# Reshaping a nanobody against a Pseudoroseomonas monooxygenase

The starting design is a nanobody that rests mainly on its CDR1 and CDR3 loops against its target, an antibiotic biosynthesis monooxygenase from Pseudoroseomonas.

Target: MLHVIAEFTARPGQEEALRQALEEVLAPTRAEDGCHEYTLLGDAARPGHLILRETWRDDAALDAHFGQPHMKRLIARFDALLAAPPAIHRLRELG

Starting nanobody: QVQLVESGGGLVQAGGSLRLSCAASGRTLITAVMAWFRQAPGKEREFVAAVFRDGDTDYADSVKGRFTISRDNAKNTVFLQMNSLKPEDTAVYYCAASVLPDFYRKSDFIQYWGQGTQVTVSS

Predicted starting complex, target first:
Amino acid sequence: MLHVIAEFTARPGQEEALRQALEEVLAPTRAEDGCHEYTLLGDAARPGHLILRETWRDDAALDAHFGQPHMKRLIARFDALLAAPPAIHRLRELG
Amino acid sequence: QVQLVESGGGLVQAGGSLRLSCAASGRTLITAVMAWFRQAPGKEREFVAAVFRDGDTDYADSVKGRFTISRDNAKNTVFLQMNSLKPEDTAVYYCAASVLPDFYRKSDFIQYWGQGTQVTVSS
């Protein structure tokens, strides 16, 4: 099992647009082969800092995910929505 | 948008050196990784080298020890110093910029490309 934390920081004024863009990929991503969890979280201390908590079967499933049409469309919007590149952490469970 | 313009390609004898430059302009703050790819005739575009915003680097095995990627953040310019060139290094070299911090080795995940510069290494 591959665990992922992805962090997104919205440009000022794009917080709701970023949330909506990330929400749009939840259902199609959850339907992908090898997706076990895909959950959008808001940082209570920092509006516009959004987090995806994810679980994938393996690296190959995650690689296939980034190639999906819904993900390519999302990534194409990052220039307009994000203040900085997303931070993506690949993690293993310790407890 | 991000625009990328390469320069520095040319013809060189085997064993020689070339230095490629890539000038970046536009919304460069959104790019996580700057990279070089190359495409030889009849082959797919392949990863060569990458440099991250924090200065970390990554290299394809075929170029380790011979090529060095670096960046000048003040000028938004990325360089590829290519030493000990071989005929097998002959290709069109492309500057690339990735929004994603991962997957930069795969051309399908690159959002911004330069037009390419030809490097020809004669035997």
């Amino acid at each position: 099992m591959l665990h992922v934390i992805a962090e997104f920081t919205a440009r000022p004024g794009q917080e709701e647009a970023l949330r909506q863009a990330l929400e749009e990929v939840l259902a199609p991503t959850r339907a992908e082969d090898g997706c076990h969890e895909y959950t959008l979280l808001g940082d209570a201390a920092r509006p516009g800092h959004l987090i995806l908590r994810e679980t994938w079967r393996d690296d190959a499933a995650l690689d296939a995910h980034f190639g999906q049409p819904h993900m390519k469309r999302l990534i194409a919007r990052f220039d307009a929505l994000l203040a900085a590149p997303p931070a993506i952490h690949r993690l293993r469970e310790l407890g | 948008q991000v625009q990328l313009v390469e320069s520095g390609g040319g013809l060189v004898q085997a064993g020689g050196s070339l230095r490629l430059s890539c000038a970046a302009s536009g919304r460069t703050l959104i790019t996580a990784v700057m990279a070089w790819f190359r495409q030889a005739p009849g082959k797919e575009r392949e990863f060569v080298a990458a440099v991250f915003r924090d200065g970390d680097t990554d290299y394809a095995d075929s170029v380790k020890g011979r090529f060095t990627i670096s960046r000048d953040n003040a000028k938004n310019t990325v360089f590829l110093q290519m030493n000990s060139l071989k005929p097998e290094d002959t290709a069109v070299y492309y500057c690339a910029a990735s929004v994603l911090p991962d997957f930069y080795r795969k051309s399908d995940f690159i959002q911004y490309w330069g037009q390419g510069t030809q490097v020809t290494v004669s035997s």

Numbering runs sequentially along each chain, without an antibody scheme. The nanobody's CDR3 covers the target's helical residues F66, I75 and F78 and reaches the strand bearing I88 and R90. CDR1 lies against the target's D79 and the loop from L82 to P85.

Every structure and binding outcome here is computed, and none is measured. Each design alters the best one so far, called the template. Substituted residues are always the nanobody's, and the partners they touch are the target's.

## 1. F103L

F103 in CDR3 packs against D63 and F66. Suppose we introduce F103L: what happens to binding?

Prediction: binding increases. Leucine keeps both partners, so the contacts do not explain the gain, though a smaller hydrophobic side chain may fit more easily. F103L enters the template.

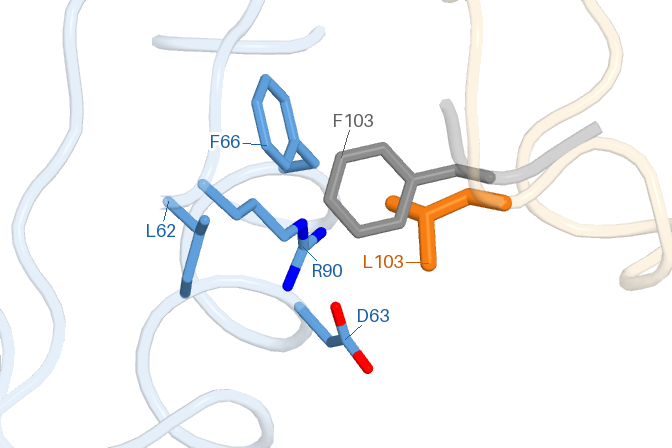
F103L beside target L62, D63, F66 and R90, with the old side chain gray, the new one orange and target residues blue. Here and below, any dashes link polar atoms that lie close in one sampled model; the text goes by what most predictions agree on, which may be fewer bonds.

## 2. L29R

L29 in CDR1 only grazes A83, A84 and P85. Would L29R raise or lower binding relative to the template?

Prediction: neither, most likely. Arginine brushes A84 and P85, while nanobody V99 loses contact with F78. So peripheral a position probably has room for a charge. The template stands.

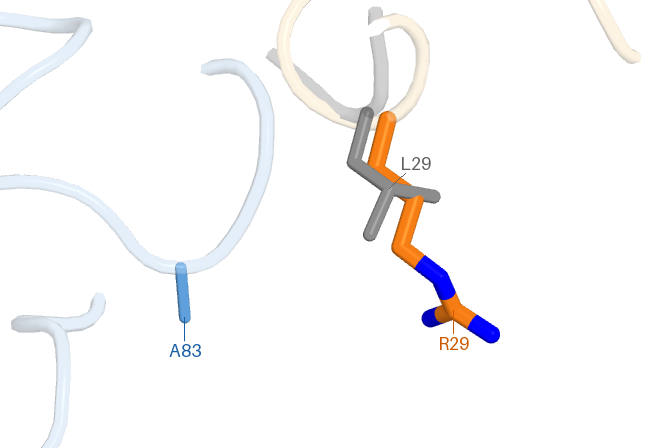
L29R near target A83.

## 3. L100N and P101S

In CDR3, L100 rests on F66 and I75, and P101 on I88. Do L100N and P101S together favour or disfavour binding?

Prediction: they strongly disfavour it. The model finds no reliable placement for the nanobody, so new contacts cannot be read. Polar side chains probably suit this hydrophobic patch poorly, and losing proline may loosen the loop. Neither is kept.

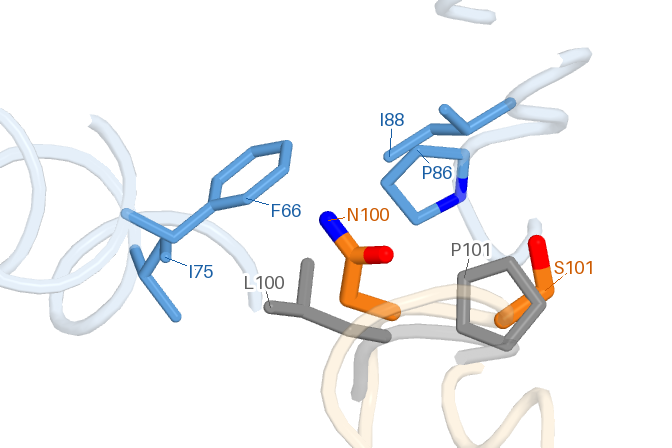
The L100N and P101S sites with target F66, I75, P86 and I88.

## 4. L29S and T31I

L29 skims A83 through P85, and T31, also in CDR1, skims P85. What do L29S and T31I do to the strength of the complex?

Prediction: they strengthen it. Both new residues touch the same partners just as lightly. Elsewhere, nanobody R53 settles on P85 and R27 loses its salt bridge to D79. A subtle shift of the loops may be responsible, but neither substitution can be credited alone. Both join the template.

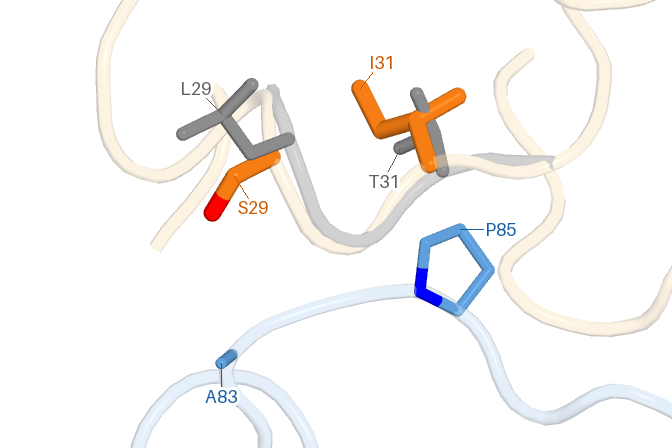
L29S and T31I beside target A83 and P85.

## 5. R27Q and D102K

R27 in CDR1 packs on D79 and the similarly charged R11, and hydrogen-bonds to the D79 backbone. D102 in CDR3 forms a salt bridge with R90. Should we expect R27Q with D102K to boost binding?

Prediction: no, expect a decline. Glutamine keeps the D79 contacts, and nanobody S29 gains a hydrogen bond to the A83 backbone. Lysine, however, puts a positive charge against R90. Trading attraction for repulsion is the likeliest cause, though it is not isolated. The template is unchanged.

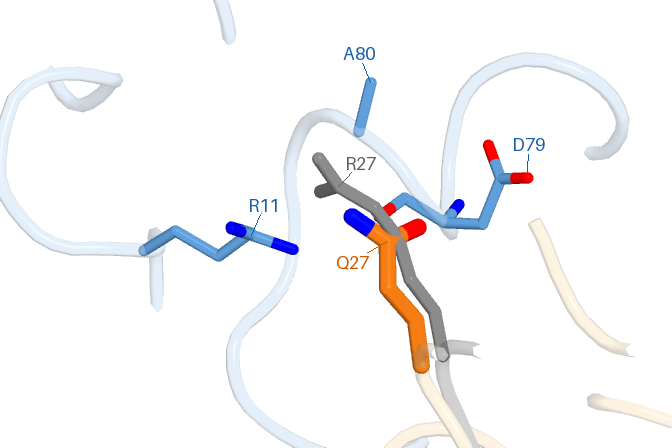
R27Q with target R11, D79 and A80.

## 6. R27G and Y112W

R27 lies against R11 and D79, while Y112 in CDR3 just reaches D79. Is the design with R27G and Y112W better, worse or the same?

Prediction: much worse. Glycine hardly meets D79 and tryptophan finds no lasting partner, although nanobody I30 picks up F78. The pair may leave D79 poorly held, and glycine may make CDR1 too flexible. Both are dropped.

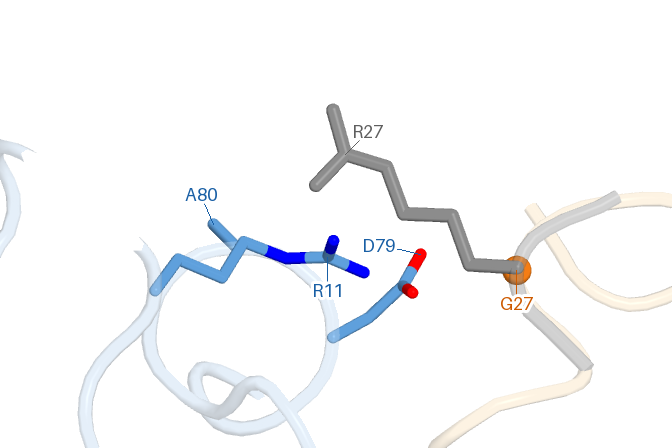
R27G with target R11, D79 and A80.

## 7. L100F

L100 sits on F66 and I75. If we introduce L100F alone, what happens to binding?

Prediction: binding falls sharply. The ring keeps those partners and adds F78, P86 and I88. But the nanobody's R53 leaves P85, its P101 leaves I88 and its L103 leaves D63. The larger residue seems to prop its neighbours away from the surface. Leucine stays.

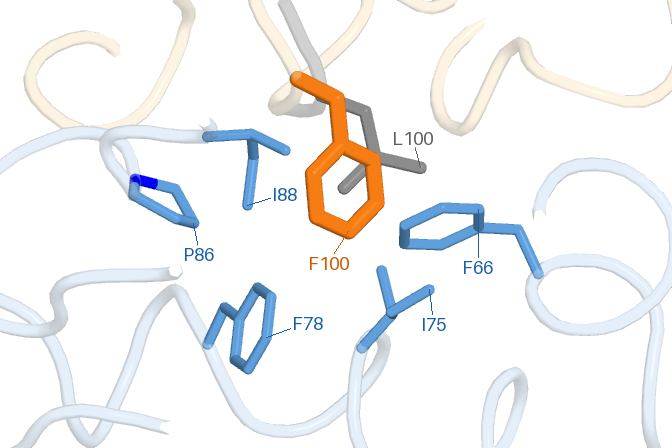
L100F among target F66, I75, F78, P86 and I88.

## 8. I31G and R53F

I31 lightly touches P85, and R53 in CDR2 packs against it. Would I31G with R53F raise or lower binding?

Prediction: lower it, and by a lot. No trustworthy bound arrangement emerges, so contacts offer no explanation. Glycine might unsettle CDR1, or the rigid ring might fit badly near P85. The template keeps both residues.

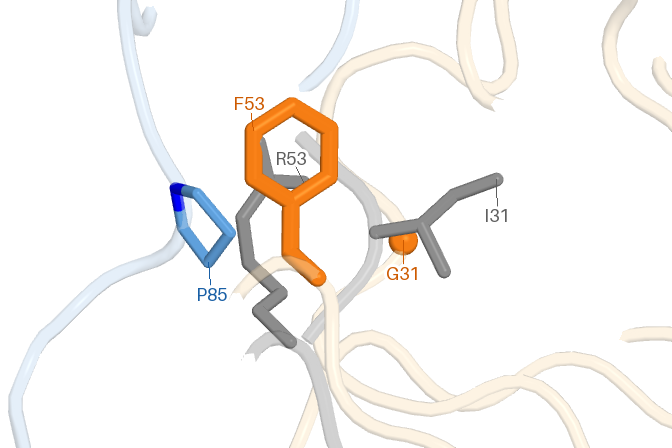
The I31G and R53F sites near target P85.

## 9. F109S and Q111F

In CDR3, F109 lies on F66 and Q111 on I75. Do F109S and Q111F favour or disfavour binding?

Prediction: they disfavour it heavily. F111 still meets I75, but serine makes no persistent contact. Uncovering the hydrophobic F66 is a plausible cost, though the new ring may contribute too. Neither is carried forward.

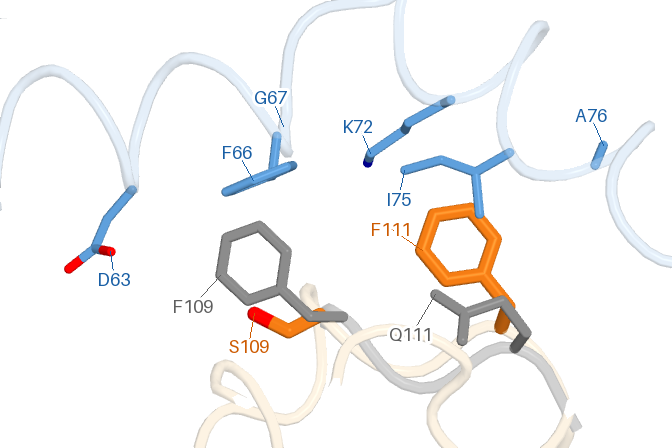
F109S and Q111F with target F66, G67, K72 and I75.

## 10. I30V and L100F

I30 in CDR1 packs on D79 and L82, and L100 on F66 and I75. What does combining I30V with L100F do to the complex?

Prediction: it weakens it. Valine keeps its partners, and nanobody Y112 gains a hydrogen bond to D79. F100 again spreads across the patch, with the same neighbouring contacts lost. The decline is milder than in design 7, so valine may partly compensate, but the template stands.

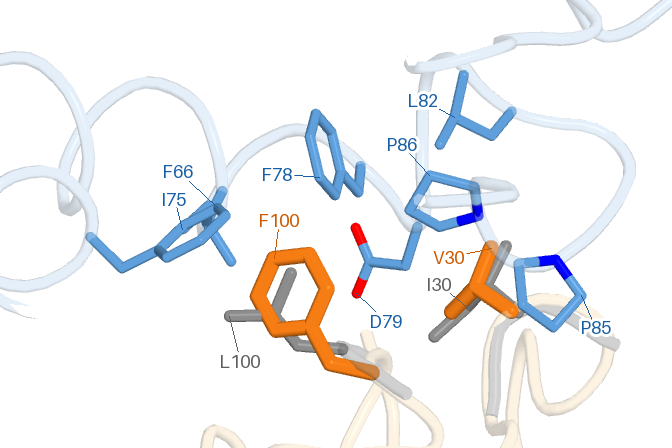
I30V and L100F with target F66, I75, F78, D79 and L82.

## 11. L100N and F109Q

L100 and F109 both touch F66, and L100 also touches I75. Should L100N with F109Q boost binding?

Prediction: no, a drop is expected. Asparagine only skims the hydrophobic patch, and glutamine has no stable partner. Nanobody L103 slips off D63 and Q111 off I75. CDR1 gains contacts, including the salt bridge from R27 to D79, but these apparently cannot replace nonpolar packing by CDR3. Both substitutions are discarded.

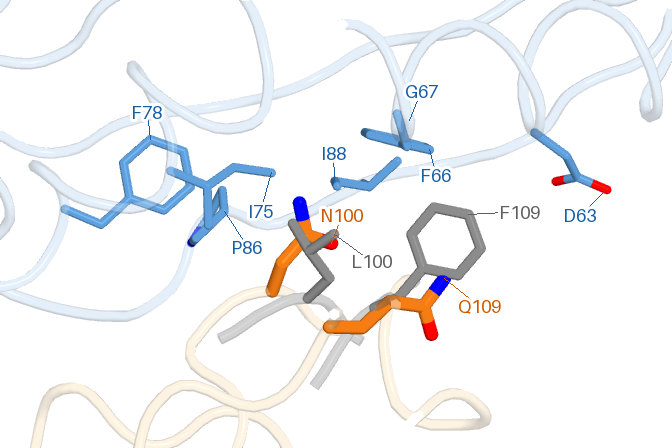
L100N and F109Q with target F66, I75, F78 and I88.

## 12. I30T and Y112D

I30 rests on D79 and L82, and Y112 grazes D79. Is the design with I30T and Y112D better, worse or the same?

Prediction: far worse. Threonine retains only L82 and aspartate holds no contact, although nanobody K106 gains a salt bridge to D63. Reduced hydrophobic packing and an acid introduced near the acidic D79 could both contribute. The template is retained.

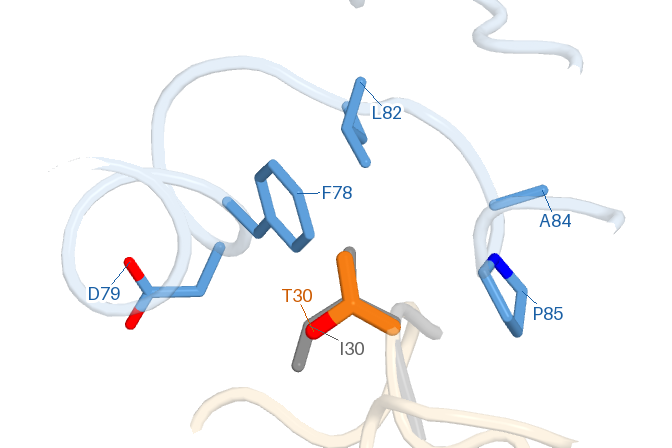
I30T with target F78, D79, L82 and A84.

## 13. V99I and F109I

V99 in CDR3 packs on F78, and F109 on F66. Suppose we make V99I and F109I: what happens to binding?

Prediction: it stays about level. I99 keeps F78, while I109 only brushes F66. Nanobody I30 trades D79 for F78 and A84, R27 regains its salt bridge, and R53 leaves P85. These gains and losses may cancel. The template does not change.

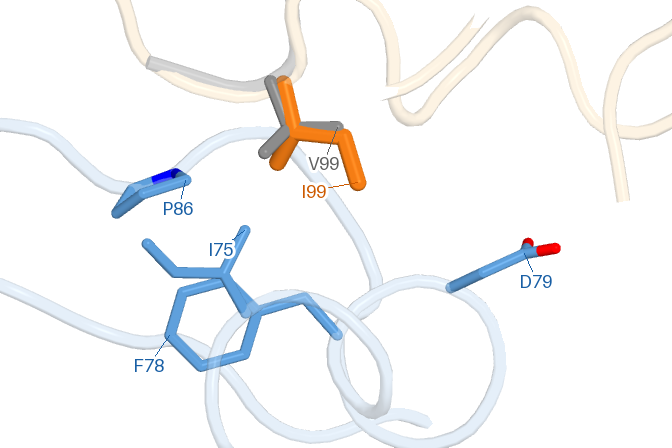
V99I with target I75, F78, D79 and P86.

## 14. R53D and F109L

R53 touches P85, and F109 touches F66. Would R53D with F109L raise or lower binding?

Prediction: probably neither. Aspartate loses P85, leucine holds F66, and nanobody K106 pairs with D63. This suggests that R53's contact is dispensable and that position 109 need not be aromatic. Neither substitution is adopted.

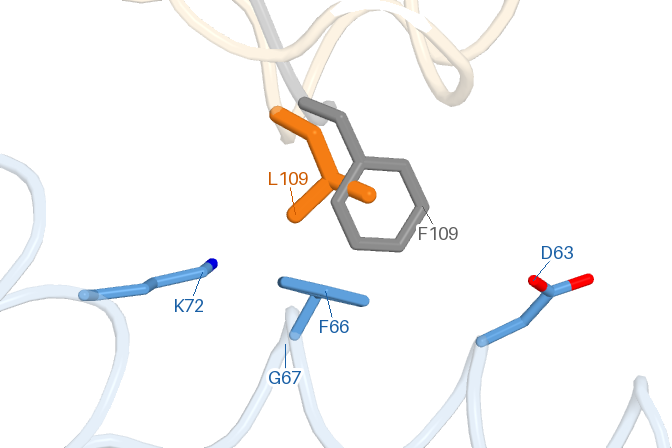
F109L with target D63, F66, G67 and K72.

## 15. D102E and F109M

D102 pairs with R90, and F109 rests on F66. Do D102E and F109M favour or disfavour binding?

Prediction: they favour it. The longer glutamate keeps the salt bridge and adds packing on I88, despite approaching the acidic D63. Methionine holds F66, and nanobody I30 gains F78 and A84. Extra reach and a flexible hydrophobic side chain may both help, but their shares are unknown. Both enter the template.

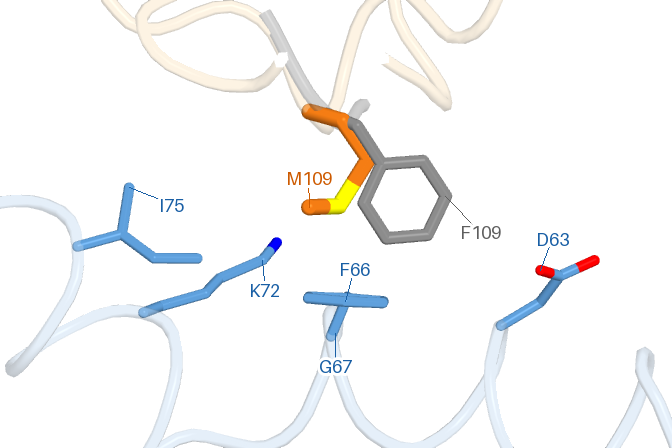
F109M with target D63, F66, K72 and I75.

## 16. R27V and P101W

R27 packs on R11 and D79 and hydrogen-bonds to the backbones of D79 and L82. P101 sits on I88. What do R27V and P101W do to the complex?

Prediction: nothing notable. Valine keeps only packing on D79, and tryptophan lies on P85. Nanobody L100 loses I75, and E102 shifts its packing from I88 to R90. Relief of the repulsion from R11 may offset the lost contacts. The template stands.

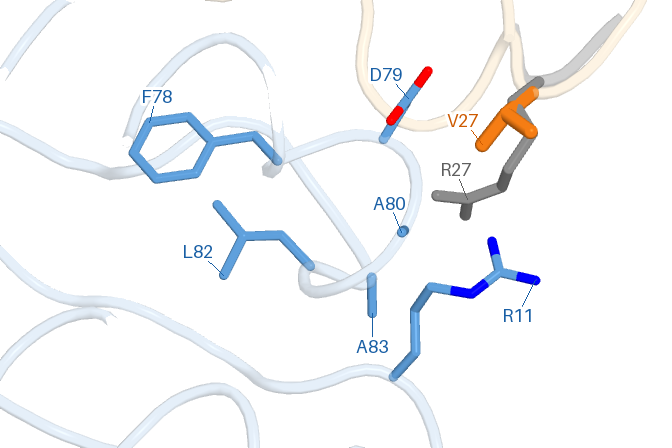
R27V with target R11, D79, L82 and A83.

## What the target wants

Design 15 is the best overall, carrying L29S, T31I, D102E, F103L and F109M. Its interface is modelled with confidence, and it is predicted to bind far better than the start.

Final nanobody: QVQLVESGGGLVQAGGSLRLSCAASGRTSIIAVMAWFRQAPGKEREFVAAVFRDGDTDYADSVKGRFTISRDNAKNTVFLQMNSLKPEDTAVYYCAASVLPELYRKSDMIQYWGQGTQVTVSS

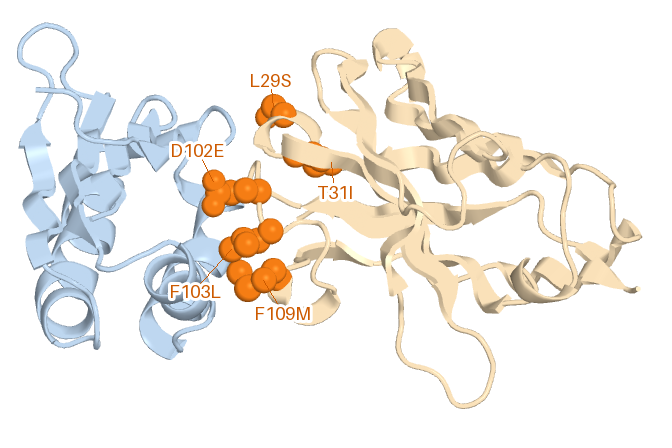
The final complex, with the target pale blue, the nanobody pale orange and side chains that differ from the start as orange spheres.

The predictions favour moderately sized hydrophobic side chains over the target's F66 and I75: leucine at nanobody positions 100 and 103, and a nonpolar residue such as methionine at 109. They favour an acid at 102, opposite R90, and isoleucine at 30 against F78, L82 and A84. Y112, which hydrogen-bonds to D79 in the final model, looks worth keeping, though it is never changed alone. Positions 27, 29 and 53 appear to accept some variety.

The clearest thing to avoid is phenylalanine at 100, which touches more of the target yet lowers predicted binding. On the weaker evidence of paired substitutions, the predictions also discourage polar residues at 30, 100 or 109, a positive charge at 102, and glycine at 27 or 31.